# Side-chain changes in a minibinder against ribosomal protein L18

The target is 50S ribosomal protein L18 from Mesangiospermae.

Target sequence: MVIPPPVRPPRITQYLKPYVLKMHFTNKYVTAQVIHSPTATVASAASSQEKALRPSLETTRDVAAAAKIGKILGERLLLKNIPAVAVHLKREQRYHGKVKAVIDSLTEAGVKLL

Starting binder sequence: VYMDDLREMRRDIRDFVRKTFRILKRQGSSHKEIAAIILFIMRRVLMGGGYSMRYKIAIARFIIEALIEEEKRDLNQ

Predicted complex (target, then binder):
Amino acid sequence: MVIPPPVRPPRITQYLKPYVLKMHFTNKYVTAQVIHSPTATVASAASSQEKALRPSLETTRDVAAAAKIGKILGERLLLKNIPAVAVHLKREQRYHGKVKAVIDSLTEAGVKLL
Amino acid sequence: VYMDDLREMRRDIRDFVRKTFRILKRQGSSHKEIAAIILFIMRRVLMGGGYSMRYKIAIARFIIEALIEEEKRDLNQ
Repeated sequence: MVIPPPVRPPRITQYLKPYVLKMHFTNKYVTAQVIHSPTATVASAASSQEKALRPSLETTRDVAAAAKIGKILGERLLLKNIPAVAVHLKREQRYHGKVKAVIDSLTEAGVKLL
Repeated sequence: VYMDDLREMRRDIRDFVRKTFRILKRQGSSHKEIAAIILFIMRRVLMGGGYSMRYKIAIARFIIEALIEEEKRDLNQ
């Protein structure tokens, strides 16, 4: 019988911010996703590209569209009982414009920022 | 080895809880709301973290200890 080496449990800090907001802006669309980091899966998302949202969206790429996408994502997160998310900005993203609109609308919908 | 892991985990949970209360208090959240968010996160850790039952019991204990510490801090202000 071969005795395997002891398995050390993962450090808990890896799991303490399990939901992370990620934002993608293209020339045509605004997309926001919340990723479940431990599994690298999408827990919830909203995009101005969604066909079901077209009747409710006047625009798809500007600050107003970003605000609507942030609100829709916030509502979807709360329906899934996800009350808080962490925000990790990409190197090229700053807290202004479309980024600010998504984040502010998300928090106005009731989702907390960690 | 096992006791060193638990000390590290206890410290990490206490630091997380303390930091989370600080962050969410600035956002205007109540003590009750902050506790609920911490319990939501820790439930996800307990359900999906791959820990043994022995470690899960320890995690649950450390969460409660950390929440009690935050309640005592709140009452002393």

Every structure and every effect on binding described here is predicted by computation, not measured.

## 1. Gly50→Pro

Problem: What does Gly50→Pro do in a loop of the starting binder, our first template?

Solution: It is predicted to boost binding, and this design becomes the template. Glycine has no steady target contact, whereas proline rests against the target's Pro10 and Tyr15. The ring may both add nonpolar contact and stiffen the loop, although binder helix 1 loses some packing elsewhere.

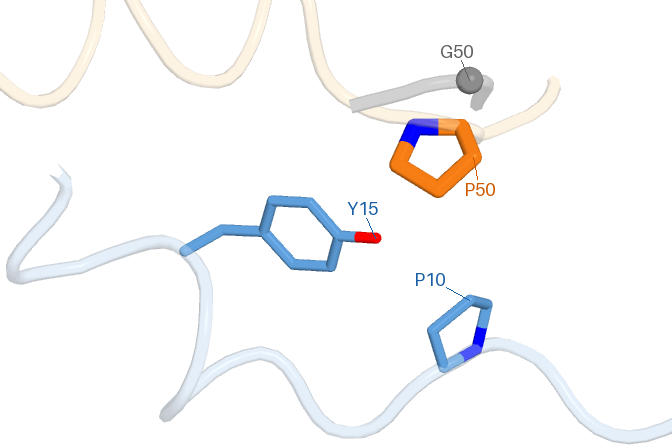
Gly50→Pro, with the old residue gray, the new one orange, and target Pro10 and Tyr15 blue. These views use one predicted model apiece and draw its polar contacts as dashes; the text follows the consensus of the predictions, so the two can differ.

## 2. Glu8→Lys

Problem: What follows from Glu8→Lys, a charge reversal in binder helix 1?

Solution: The design is far inferior by the score. Glu8 forms a salt bridge with target Arg11, and with lysine the binder cannot be placed reliably. Attraction has probably turned into repulsion.

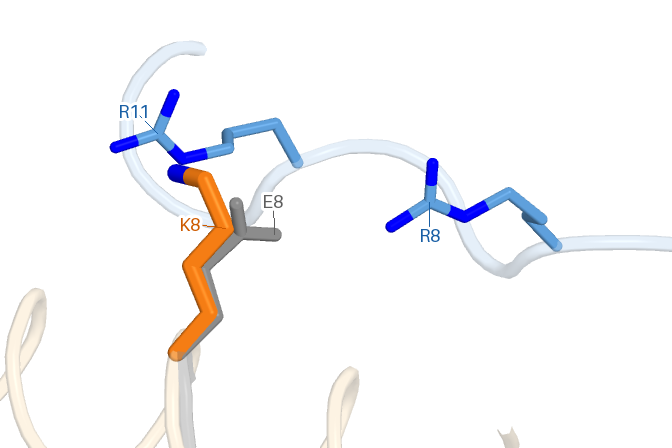
Glu8→Lys overlaid on the template's pose, with target Arg8 and Arg11.

## 3. Glu8→Gln

Problem: How does the neutral change Glu8→Gln fare?

Solution: It is predicted to diminish binding sharply. Glutamine has nearly glutamate's shape but cannot form the salt bridge to target Arg11, and no dependable complex emerges. This suggests that the negative charge itself matters.

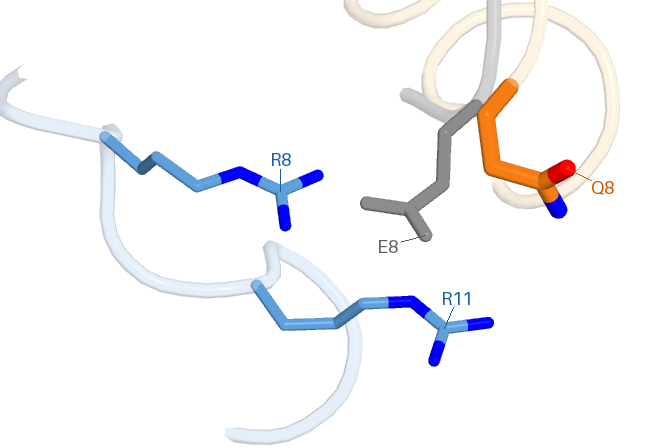
Glu8→Gln on the template's pose, beside target Arg8 and Arg11.

## 4. Tyr2→Glu + Glu8→Asn

Problem: What if Tyr2→Glu + Glu8→Asn moves the acid toward the start of helix 1?

Solution: By the score, the pair is far inferior. Binder Tyr2 has no lasting target contact, Glu8 pairs with target Arg11, and the variant's placement is uncertain. The changes are not separated, but losing that salt bridge would fit both preceding designs.

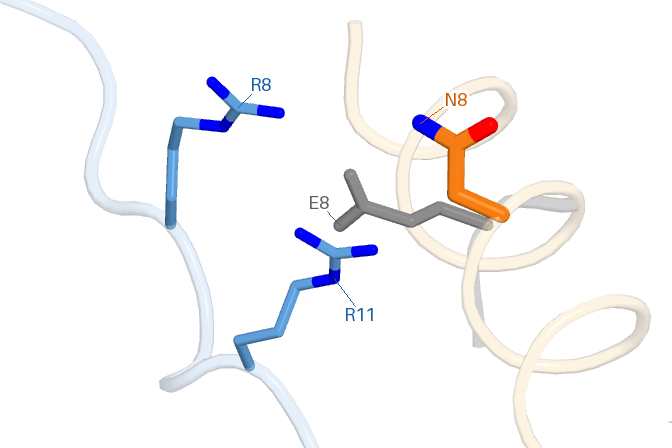
Glu8→Asn superimposed on the template's pose, with target Arg8 and Arg11.

## 5. Asp12→Gln

Problem: One helical turn along, what is the effect of Asp12→Gln?

Solution: Predicted binding is greatly diminished, so the template stands. Binder Asp12 also forms a salt bridge with target Arg11 and touches target Ile12 and Thr13. Glutamine yields no trustworthy pose, suggesting that this arginine needs both acidic partners.

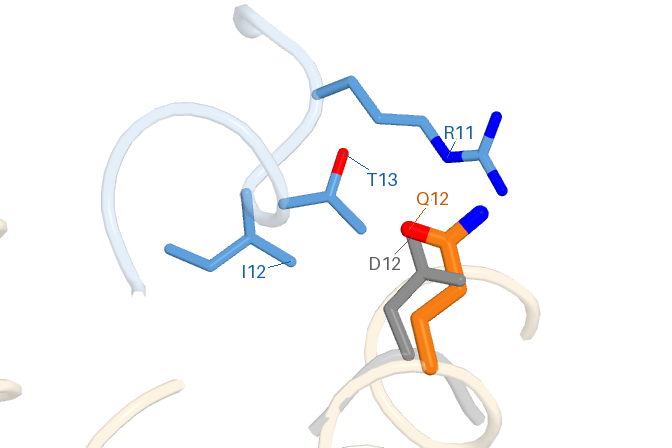
Asp12→Gln on the template's pose, with target Arg11, Ile12 and Thr13.

## 6. Arg44→Glu

Problem: How does binder helix 2 respond to the charge reversal Arg44→Glu?

Solution: The design is far superior by the score and becomes the template. Arginine hydrogen-bonds to target Tyr19. Glutamate does too, while adding a hydrogen bond to target His36 and packing against Pro18 and Tyr19. Its shorter side chain, ending in two acceptor oxygens, seems well suited to bridging the tyrosine and histidine.

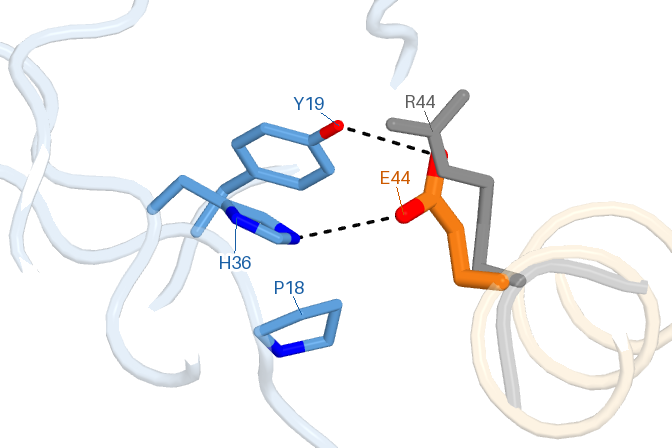
Arg44→Glu with target Pro18, Tyr19 and His36.

## 7. Phe40→Val

Problem: What happens with Phe40→Val, also in helix 2?

Solution: This change is predicted to diminish binding. Phenylalanine spans target Tyr19 and Pro83, but valine reaches only Pro83. Binder Glu44 also loses its contacts with target Pro18 and His36, so the large ring may help seat this stretch of helix.

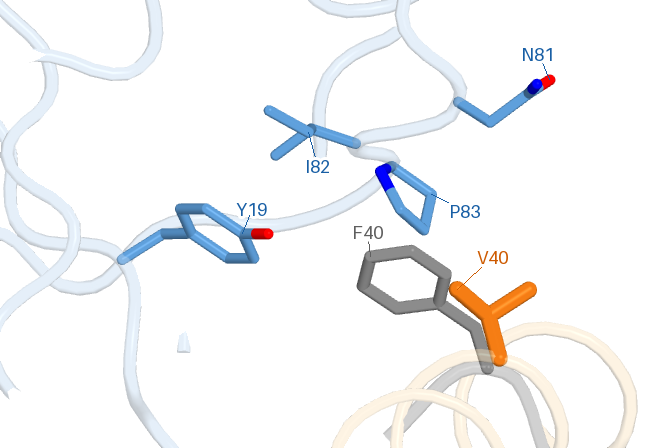
Phe40→Val with target Tyr19, Asn81, Ile82 and Pro83.

## 8. Glu44→Thr

Problem: How does a small polar residue, Glu44→Thr, compare?

Solution: It is inferior by the score. Threonine only grazes target Pro18 and Tyr19, and glutamate's hydrogen bonds to Tyr19 and His36 disappear. The hydroxyl probably sits too close to the binder's backbone to reach them.

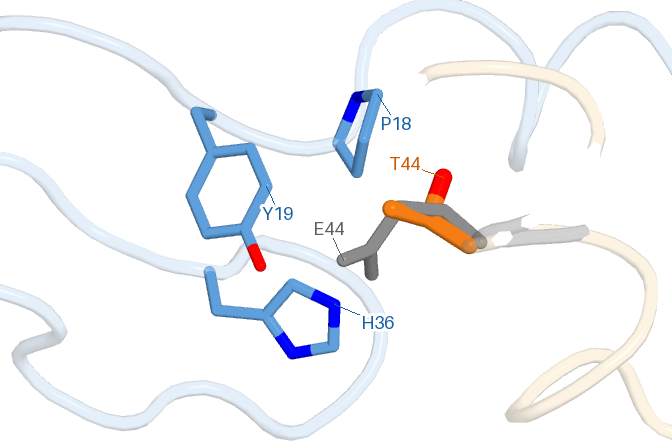
Glu44→Thr beside target Pro18, Tyr19 and His36.

## 9. Glu44→Val

Problem: What does the nonpolar change Glu44→Val do?

Solution: Predicted binding diminishes, and Glu44 stays. Valine preserves the packing against target Pro18 and Tyr19 but makes neither hydrogen bond. Of the four residues seen here, only glutamate bonds to both Tyr19 and His36, which likely explains its lead.

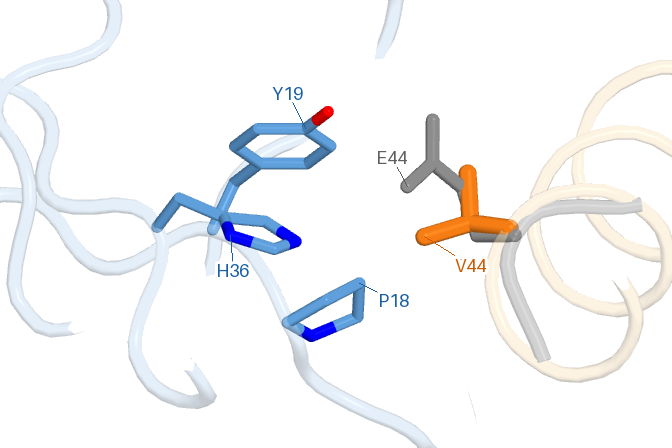
Glu44→Val near target Pro18, Tyr19 and His36.

## 10. Phe16→Val

Problem: Back in helix 1, what comes of Phe16→Val?

Solution: The result is far inferior by the score. Phenylalanine lies against target Leu16 and Lys17, while valine touches only Leu16. Binder Ile37 also trades target Pro83 for Ala84, hinting that the interface shifts without the broad ring.

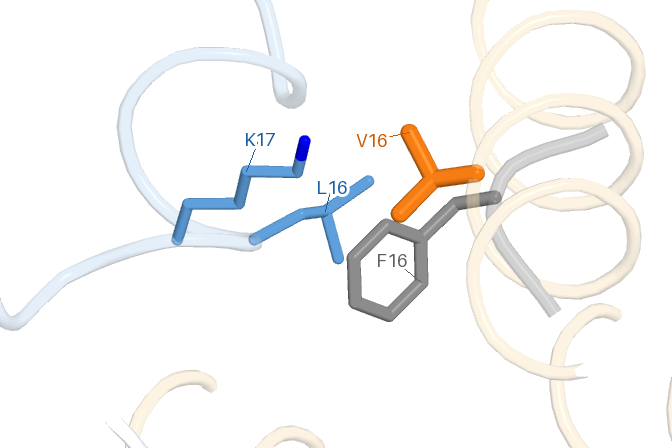
Phe16→Val with target Leu16 and Lys17.

## 11. Ser29→Asp + Ile37→Thr

Problem: How does Ser29→Asp + Ile37→Thr, in a loop and helix 2 respectively, affect the design?

Solution: Together they are predicted to diminish binding, and neither is kept. Aspartate replaces serine's hydrogen bond to target Lys112 with a salt bridge. Isoleucine packs against target Pro83 and Lys112, whereas threonine merely brushes Ala84 and Lys112. The lost packing may outweigh the new charge pair, though neither change is tested alone.

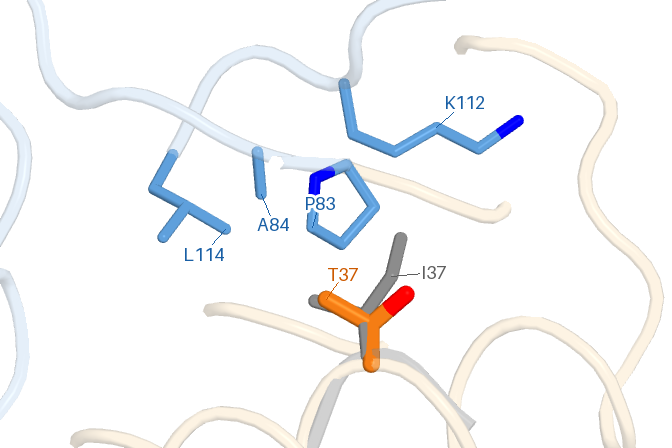
Ile37→Thr with target Pro83, Ala84, Lys112 and Leu114.

## 12. Gly48→His

Problem: What does Gly48→His do near the end of helix 2?

Solution: It is predicted to boost binding and joins the template. Where glycine has no consistent contact, histidine meets target His36 and Pro38. Several contacts shift elsewhere, but the gain plausibly comes from the ring covering more target surface.

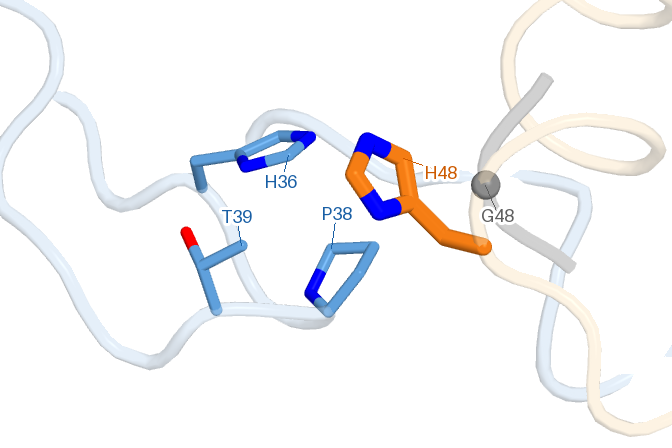
Gly48→His with target His36, Pro38 and Thr39.

## 13. Asp5→Tyr

Problem: What if Asp5→Tyr puts an aromatic ring early in helix 1?

Solution: The design is about level by the score, so Asp5 remains. Tyrosine gives up aspartate's salt bridge to target Arg8, still touches target Pro9, and hydrogen-bonds to the backbone of Pro9 and Pro10. Gains and losses appear to cancel.

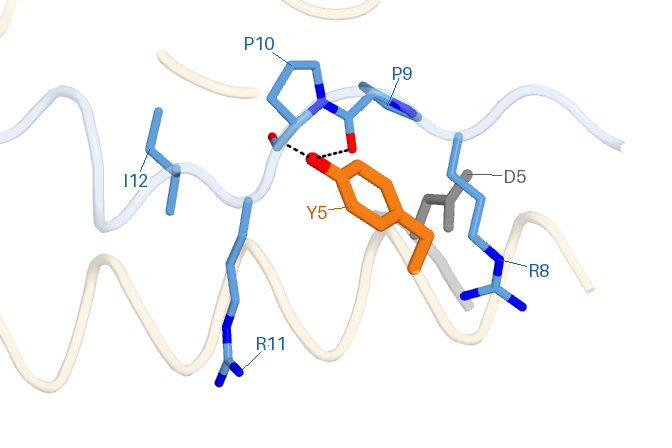
Asp5→Tyr with the target stretch from Arg8 to Ile12.

## 14. Phe40→Trp

Problem: How does a larger ring, Phe40→Trp, fare in helix 2?

Solution: Predicted binding is essentially unchanged, and the template keeps Phe40. Tryptophan retains the contacts with target Tyr19 and Pro83 and adds Ile82. Spanning the first two seems to be enough, which both aromatics manage and valine does not.

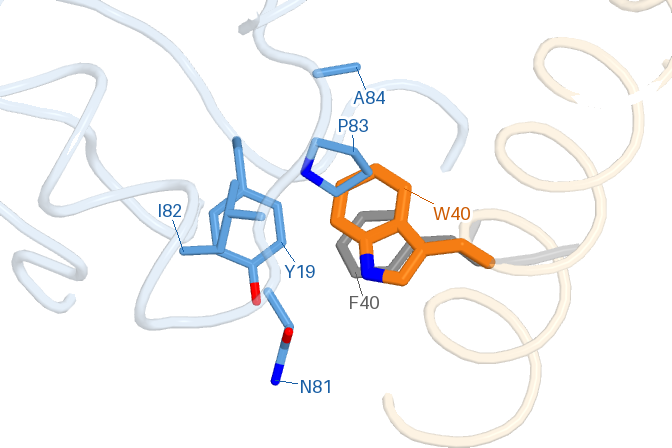
Phe40→Trp with target Tyr19 and Asn81 through Ala84.

## 15. Val1→Ser + Ile63→Phe

Problem: What results from Val1→Ser + Ile63→Phe, at the binder's N-terminus and in helix 3?

Solution: The design is superior by the score, and both changes enter the template. Neither residue at position 1 contacts the target steadily, nor does Ile63. Phe63 just skims target Leu16, and binder Phe16 regains a contact with target Lys17 that was lost in design 12. These small differences do not clearly explain the gain, and neither change can be credited alone.

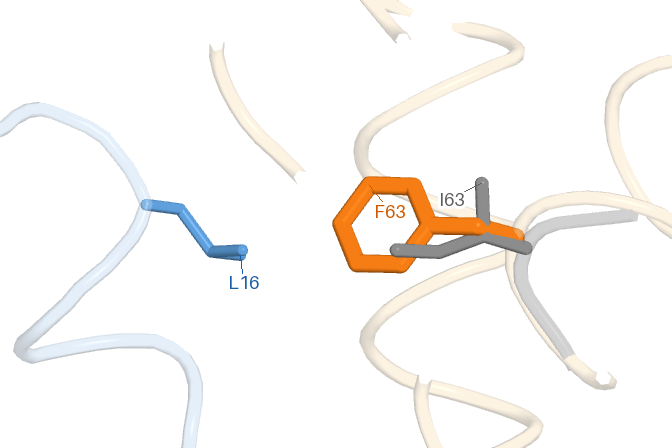
Ile63→Phe with target Leu16.

## 16. Leu24→Ile

Problem: Does the branching change Leu24→Ile matter in helix 1?

Solution: The two designs are comparable by the score, and Leu24 stays. Both side chains lean on target Lys112, presumably offering similar nonpolar surface to its long carbon chain.

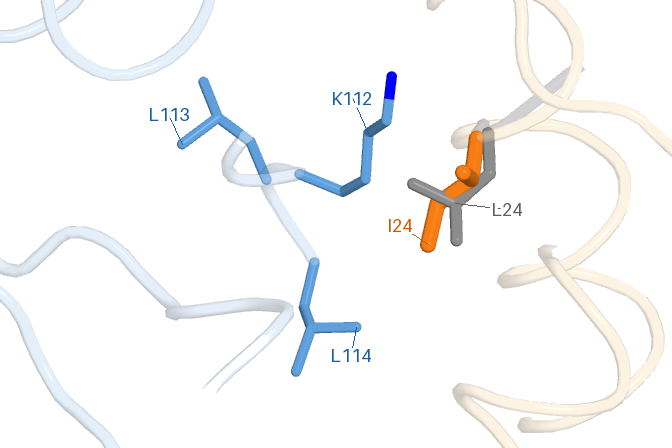
Leu24→Ile with target Lys112, Leu113 and Leu114.

## 17. His48→Tyr

Problem: What does exchanging rings with His48→Tyr do in helix 2?

Solution: Predicted binding holds about steady, leaving His48 in place. Tyrosine keeps histidine's contacts with target His36 and Pro38 and also reaches Thr39. Either ring apparently covers the useful part of this patch.

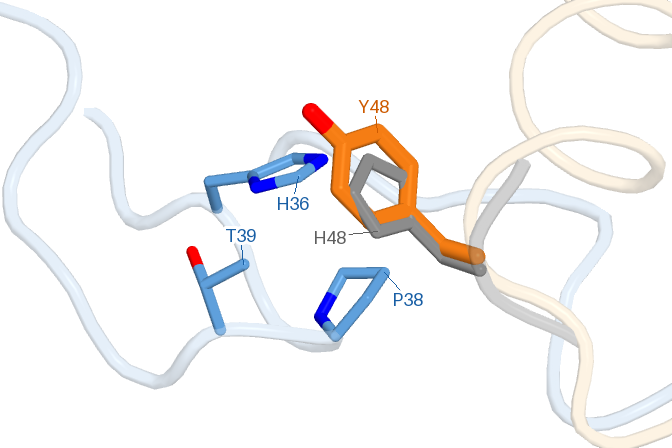
His48→Tyr with target His36, Pro38 and Thr39.

## 18. Arg11→Trp + Ser29→Gln

Problem: How does Arg11→Trp + Ser29→Gln, in helix 1 and the following loop, compare with the template?

Solution: It roughly ties by the score and is not carried forward. Binder Arg11 sits near the target's own Arg11, and tryptophan removes that like-charge pairing without making a steady contact. Glutamine touches target Lys112 but lacks serine's hydrogen bond to it. The effects may offset each other, or both may be small.

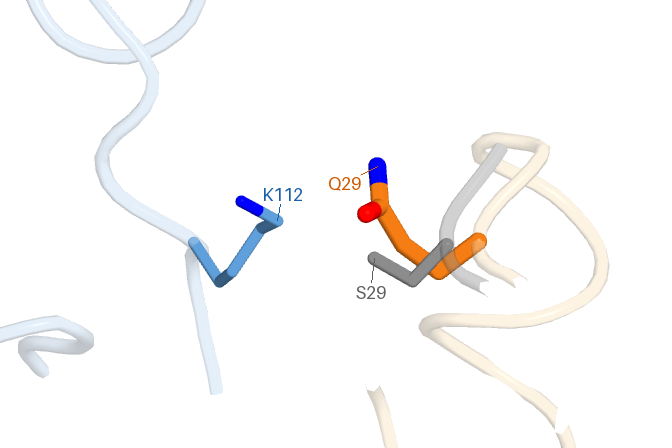
Ser29→Gln with target Lys112.

## The resulting design

The best design overall carries Val1→Ser + Arg44→Glu + Gly48→His + Gly50→Pro + Ile63→Phe. It is far superior to the start by the score, and its interface is predicted with confidence.

Final sequence: SYMDDLREMRRDIRDFVRKTFRILKRQGSSHKEIAAIILFIMREVLMHGPYSMRYKIAIARFFIEALIEEEKRDLNQ

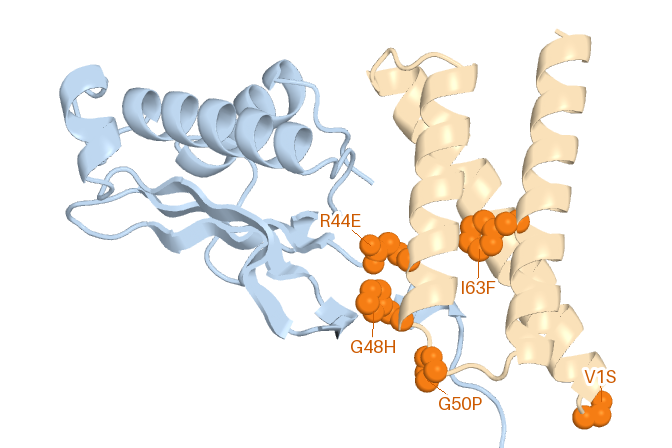
The whole final complex, with the target pale blue, the binder pale orange, and side chains that differ from the start as orange spheres.

## What this target wants from a binder

The predictions favor acids at binder positions 8 and 12, both paired with target Arg11, and a glutamate at 44 that hydrogen-bonds to target Tyr19 and His36. Not every salt bridge counts equally, since binder position 5 accepts tyrosine as readily as aspartate.

For packing, they favor phenylalanine at binder position 16 over target Leu16 and Lys17, and a large aromatic at 40 across target Tyr19 and Pro83. Histidine or tyrosine suits position 48, against target His36 and Pro38, and proline suits 50, against target Pro10 and Tyr15. Binder Ile37 and the Ser1 and Phe63 pair are also favored, though only on the evidence of combined changes.

The predictions argue against neutralizing binder position 8 or 12, reversing the charge at 8, shrinking the rings at 16 or 40 to valine, and placing arginine or a short side chain at 44. Once a ring covers its patch at 40 or 48, a larger one brings no further predicted benefit.